# Substitutions in an antibody Fv modelled against Nocardia death-on-curing protein

Target, the death-on-curing protein from Nocardia: MRPEALIKCNQRVTEGKGAIRDLGLAAAAATRPDQIALGREAYPTPELKAAAVFQSVIRDQPFTEGNKMTAWVAVRLLLNCYGLVPTIEPAAVVTLIDTIATERTEVAWIADQLLVRPR

Starting Fv: VH: EVTLKESGPALVKPTQTLTLTCTFSGFSLSNSAIFVGWIRQPPGKALEWLANINAKDKKYYNPSLKNRLTISKDTSKNQVVLTMTNMDPVDTATYYCARNVINIFDVWGQGTMVTVSS VL: DIQMTQSPSSLSASVGDRVTITCLASEDIDKKLAWYQQKPGKAPKLLIYAARHLYSGVPSRFSGSGSGTDYTLTISSLQPEDFATYYCQQTLSKILTFGGGTKVEIK

The starting site comprised helical residues Pro3, Glu4, Gln11, Leu23, Gly24 and Thr31, together with a loop carrying Ile20 and Asp22. Binder residues are labelled VH or VL and numbered sequentially along each chain; unlabelled residues belong to the target. All structures and substitution effects came from computational prediction, not measurement.

## Glutamate in place of VH Arg99, aspartate in place of VL Leu54

VH Arg99, in CDR-H3, formed a salt bridge with Asp22, while VL Leu54, in CDR-L2, grazed Ala19. Computed binding went down sharply from the start. No reliable pose emerged, possibly because an acid now faced Asp22.

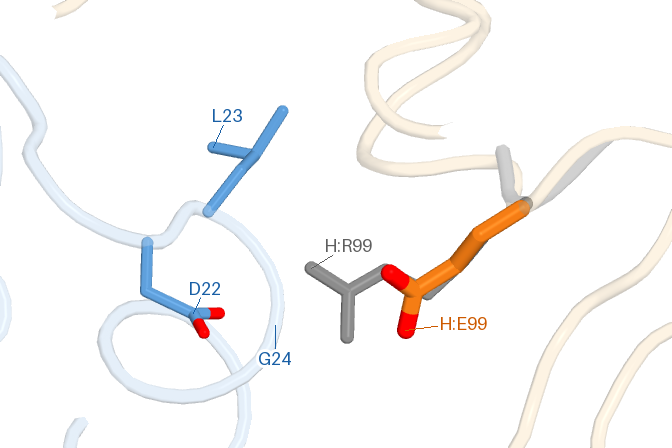
Glutamate in place of VH Arg99, overlaid on the earlier pose near Asp22, Leu23 and Gly24 (old side chain gray, new orange, target blue). Only one of the repeated predictions is pictured each time, with dashes for its possible hydrogen bonds; the text follows the consensus of the predictions, so the two can differ.

## Alanine in place of VH Arg99, methionine in place of VL Ser56

VH Arg99 paired with Asp22, and VL Ser56, in CDR-L2, shared a backbone hydrogen bond with Ile20. The predicted effect was negative. The Fv docked differently, with VH Ala99 against Leu38 and VL Met56 lacking a consistent partner, suggesting that the salt bridge had helped orient it.

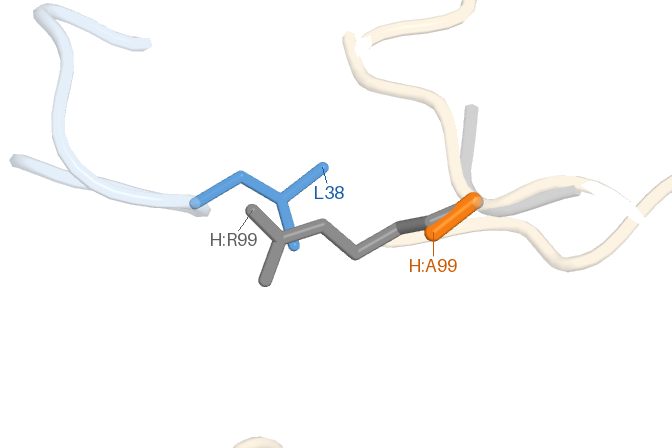
Alanine in place of VH Arg99 near Leu38, with the old binder overlaid on the new pose.

## Tyrosines in place of VH Ala33 and VL Leu54

VH Ala33, in CDR-H1, scarcely reached Ala27 and Thr31, and VL Leu54 brushed Ala19. Computed binding went up, making this variant the running best. VH Tyr33 rested against Pro3 and Thr31, plausibly filling space that alanine left empty. VL Tyr54 made only glancing contacts, while VH Asn31 gained a hydrogen bond to the Ala27 backbone.

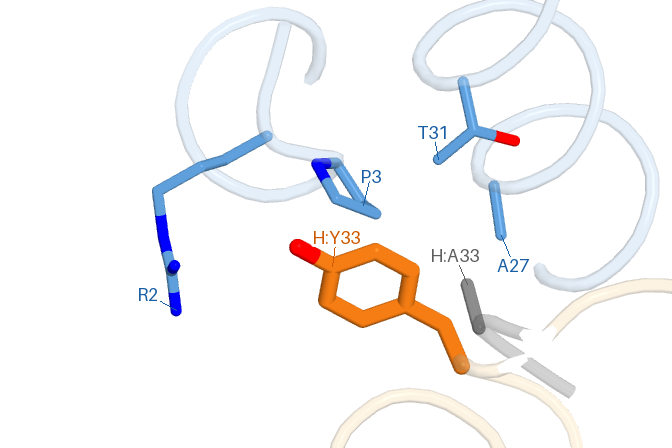
Tyrosine in place of VH Ala33, with Pro3, Ala27 and Thr31.

## Leucine in place of VH Val101, tyrosine in place of VL Ser56

VH Val101, in CDR-H3, lay against Leu23, and VL Ser56 bonded to the Ile20 backbone. The pair was predicted to be severely damaging. The Fv could not be placed with confidence; either larger side chain may have crowded the interface.

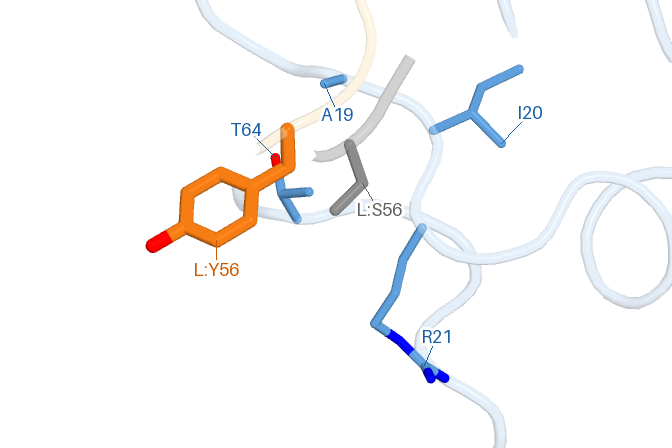
Tyrosine in place of VL Ser56, overlaid on the earlier pose near Ile20 and Arg21.

## Phenylalanine in place of VH Tyr33, valine in place of VL Ser56

VH Tyr33 touched Pro3 and Thr31, while VL Ser56 held the Ile20 backbone. The substitutions were predicted to be tolerated, without gain, and were not kept. VH Phe33 and VL Val56 retained those contacts and added Arg2, Arg21 and Thr64, but VH Ile102 lost Leu23. The tyrosine hydroxyl appeared dispensable.

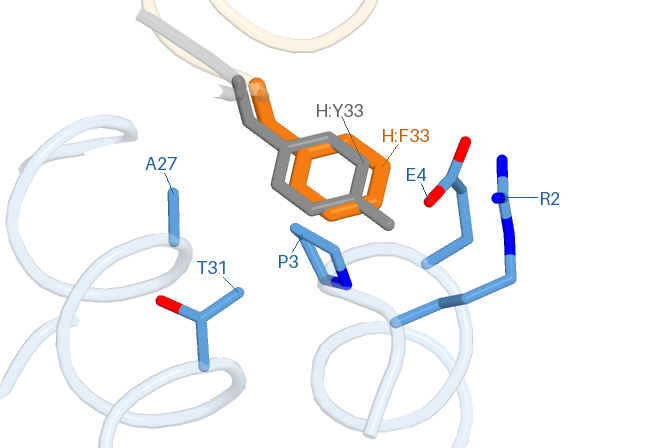
Phenylalanine in place of VH Tyr33, with Arg2, Pro3 and Thr31.

## Phenylalanine in place of VH Val101, tryptophan in place of VL Tyr55

VH Val101 contacted Leu23, and VL Tyr55, in CDR-L2, leaned on Ile20. The predicted effect was strongly negative. No dependable pose remained, perhaps because these hydrophobic contacts left little room for added bulk.

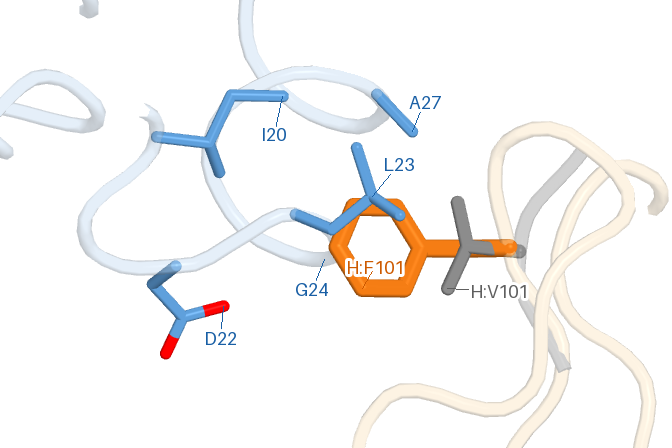
Phenylalanine in place of VH Val101, overlaid on the earlier pose near Leu23 and Gly24.

## Leucine in place of VH Ile104, asparagine in place of VL Tyr55

VH Ile104, in CDR-H3, touched Leu23, while VL Tyr55 covered Ile20. Computed binding went down. VH Leu104 still met Leu23, but VL Asn55 only skimmed Ala19 and Ile20, making the missing ring the likelier cause.

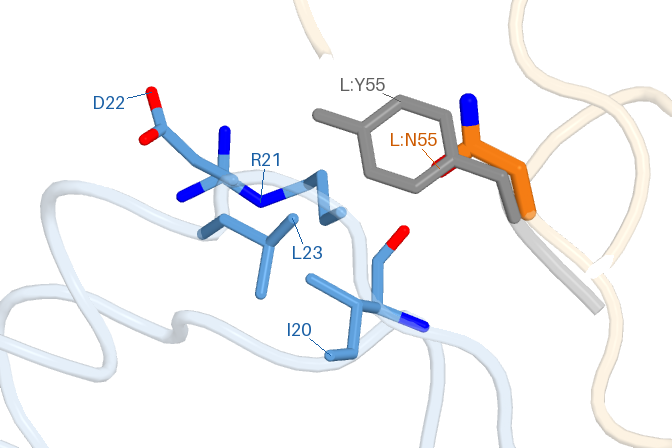
Asparagine in place of VL Tyr55, with Ile20 and Leu23.

## Leucine in place of VH Ile104, arginine in place of VL Ser56

The original residues met Leu23 and the Ile20 backbone, respectively. This variant was predicted to be advantageous and became the running best. Both contacts persisted, VL Arg56 lay along Arg21, and VL Tyr54 gained a backbone hydrogen bond with Ile20. Closer pairing with the target loop may explain the gain, although neither substitution was tested alone.

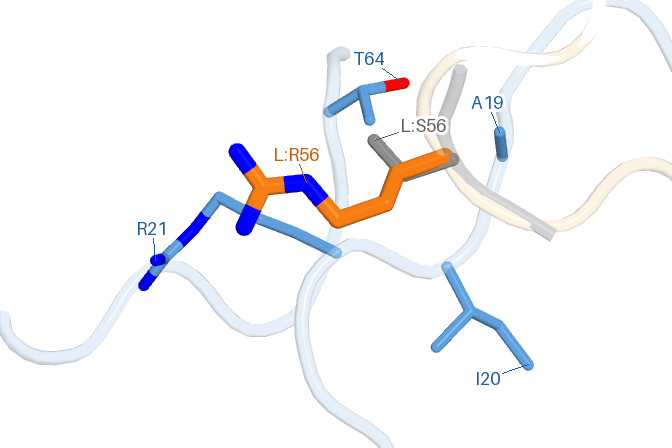
Arginine in place of VL Ser56, with Ile20 and Arg21.

## Methionine in place of VH Val101, tyrosine in place of VH Asp106

Both CDR-H3 residues touched Leu23, and VH Asp106 sat near the similarly charged Asp22. Computed binding fell steeply, and no convincing pose was found. Added bulk around Leu23 may have outweighed any relief of charge repulsion.

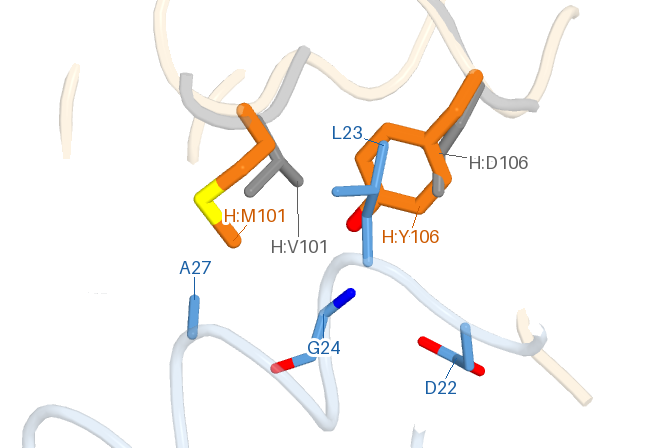
Methionine and tyrosine in place of VH Val101 and VH Asp106, overlaid on the earlier pose near Asp22 and Leu23.

## Lysines in place of VL Tyr55 and VL Arg56

VL Tyr55 spanned Ile20 and Leu23, while VL Arg56 engaged Arg21 and the Ile20 backbone. A large negative effect was predicted. VL Lys56 kept those contacts and added Thr64, but VL Lys55 hardly reached the target, and VL Tyr54 lost its backbone bond. Lysine probably replaced the ring poorly on this hydrophobic patch.

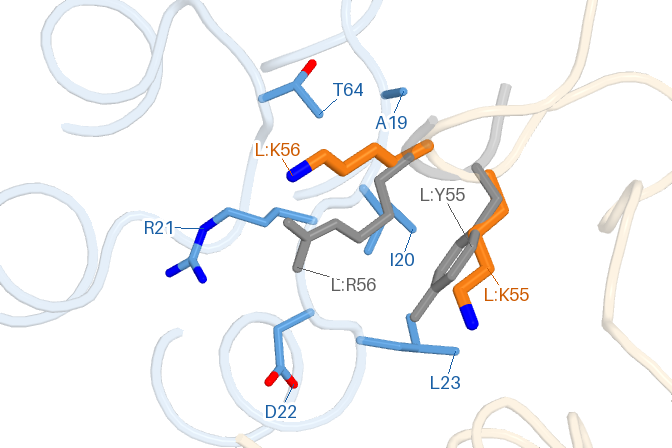
Lysines in place of VL Tyr55 and VL Arg56, with Ile20, Arg21 and Leu23.

## Leucine in place of VH Ile102, tyrosine in place of VL His53

VH Ile102, in CDR-H3, contacted Pro3, Glu4 and Leu23; VL His53, in CDR-L2, touched Gln11. Computed binding went up markedly, and both substitutions joined the running best. VH Leu102 kept Pro3 and Glu4, while VL Tyr53 reached Gly16 as well as Gln11. VH Asp106 gained a hydrogen bond to the Leu23 backbone, and VH Asn31 lost its bond to Ala27. The larger ring, a reseated CDR-H3, or both may have improved the fit.

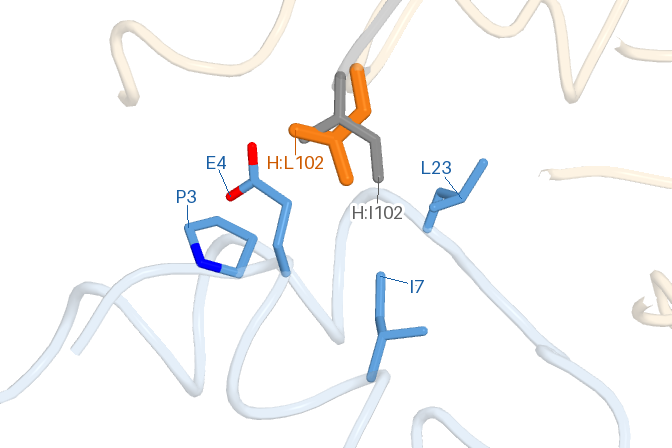
Leucine in place of VH Ile102, with Pro3, Glu4 and Leu23.

## Phenylalanines in place of VH Val101 and VL Tyr55

Both residues touched Leu23; VL Tyr55 also met Ile20 and hydrogen-bonded to the Leu23 backbone. The variant was predicted to be highly damaging. Its pose was uncertain, possibly through crowding at VH 101 or loss of the tyrosine hydroxyl.

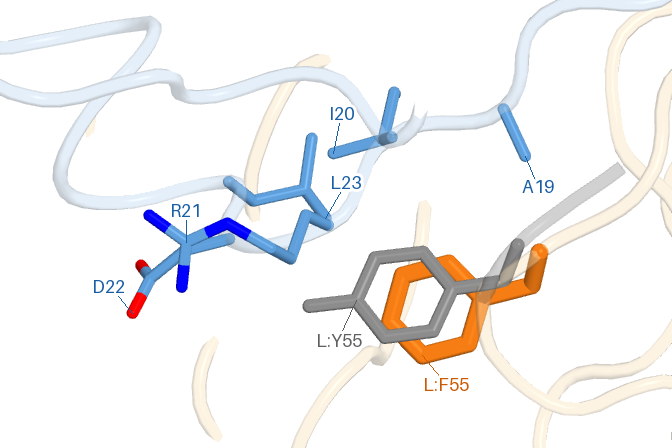
Phenylalanine in place of VL Tyr55, with Ile20 and Leu23.

## Leucine in place of VL Tyr53, glutamate in place of VL Arg56

VL Tyr53 covered Gln11 and Gly16, and VL Arg56 bonded to the Ile20 and Arg21 backbones. Computed binding dropped far below the running best. VL Leu53 missed Gly16, and VL Glu56 touched Arg21 without the hydrogen bond. Bonds from VH Asp106 to Leu23 and VL Tyr49 to Gln11 also disappeared, suggesting wider loosening.

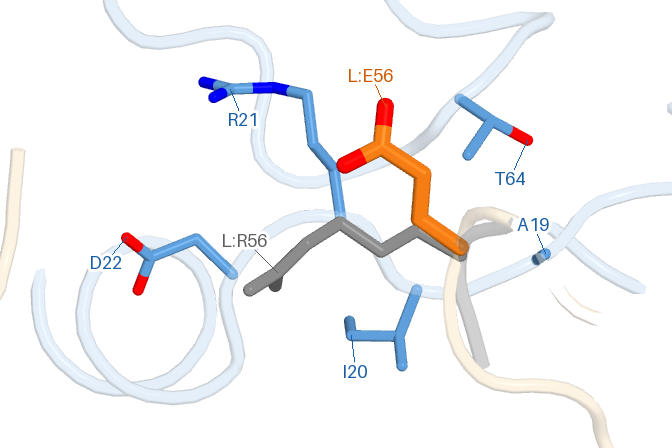
Glutamate in place of VL Arg56, with Ile20, Arg21 and Thr64.

## Arginine in place of VH Leu104, phenylalanine in place of VL Tyr49

VH Leu104 abutted Leu23, while framework residue VL Tyr49 touched Ile7 and Ile20 and hydrogen-bonded to Gln11. The predicted effect was heavily negative, with no trustworthy pose. A charge beside Leu23 or the missing hydroxyl could have been responsible.

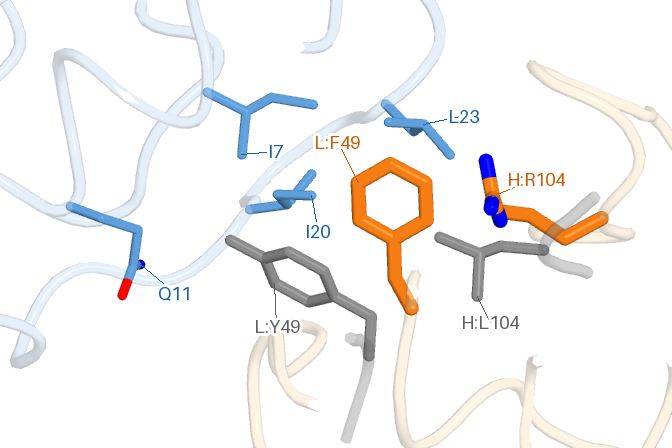
Arginine in place of VH Leu104 and phenylalanine in place of VL Tyr49, with Gln11 and Leu23.

## Arginine in place of VH Tyr33, threonine in place of VH Val101

VH Tyr33 lay on Pro3 and Thr31, and VH Val101 on Leu23. Computed binding went down substantially. The replacements kept those partners, but contacts elsewhere with Glu4, Gln11 and Gly16 were lost. More polar side chains may have suited these largely nonpolar surfaces poorly.

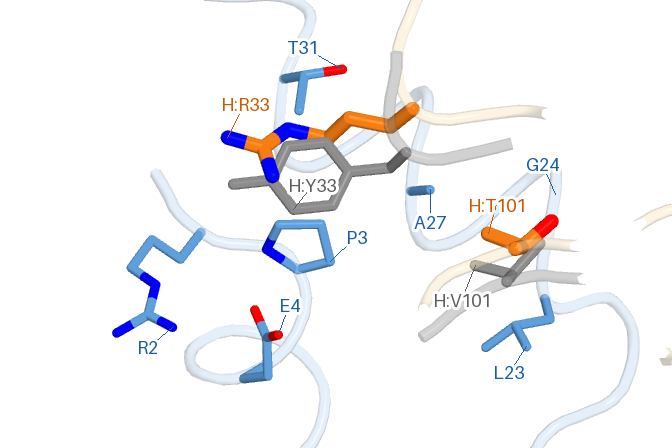
Arginine and threonine in place of VH Tyr33 and VH Val101, with Pro3, Leu23 and Thr31.

## Phenylalanine in place of VH Leu102, serine in place of VL Arg56

VH Leu102 met Pro3 and Glu4, and VL Arg56 held Ile20 and Arg21. The combination was predicted to be very damaging and gave no reliable pose. Because earlier designs had docked with VL Ser56, the bulky phenylalanine was the likelier cause.

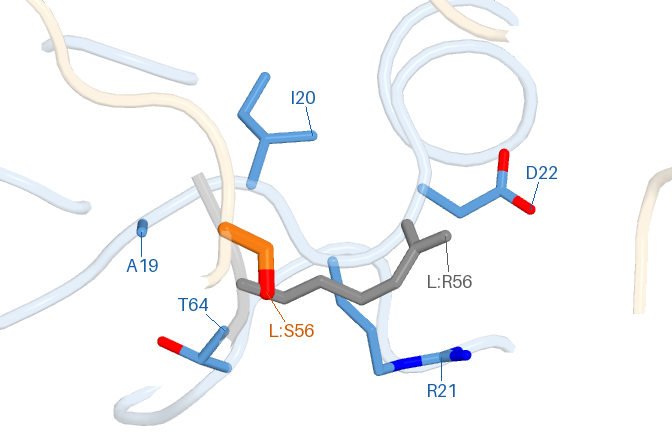
Serine in place of VL Arg56, with Ile20 and Arg21.

## The best design and what the predictions favored

Best design overall: VH: EVTLKESGPALVKPTQTLTLTCTFSGFSLSNSYIFVGWIRQPPGKALEWLANINAKDKKYYNPSLKNRLTISKDTSKNQVVLTMTNMDPVDTATYYCARNVLNLFDVWGQGTMVTVSS VL: DIQMTQSPSSLSASVGDRVTITCLASEDIDKKLAWYQQKPGKAPKLLIYAARYYYRGVPSRFSGSGSGTDYTLTISSLQPEDFATYYCQQTLSKILTFGGGTKVEIK

It carried VH Tyr33, VH Leu102, VH Leu104, VL Tyr53, VL Tyr54 and VL Arg56, and its computed binding was far above that of the start.

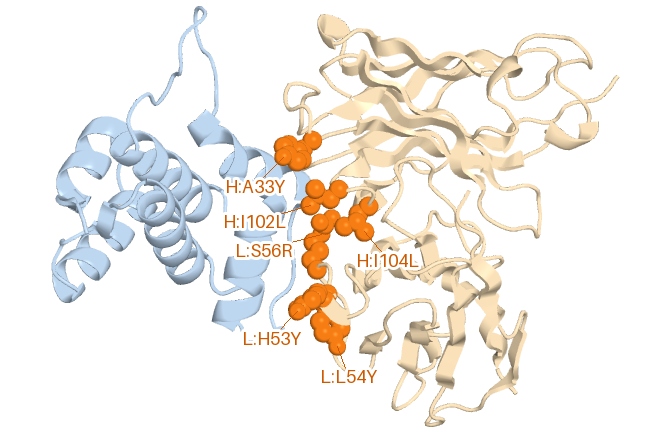
The final complex, with the target pale blue, the binder pale orange and substituted side chains as orange spheres.

The predictions favored a hydrophobic core around Ile20 and Leu23, built from compact VH Val101, an aliphatic residue at VH 104, and hydrogen-bonding tyrosines at VL 49 and VL 55. Around it, they favored VH Arg99 opposite Asp22, an aromatic ring at VH 33 and leucine at VH 102 against Pro3, VL Tyr53 over Gln11 and Gly16, and VL Tyr54 and VL Arg56 along the target loop's backbone.

Substitutions were always paired, so these individual preferences remain inferences. The predictions argued against removing VH Arg99, enlarging VH 101 or VH 102, replacing VL Tyr55, or bringing new charges into the hydrophobic core.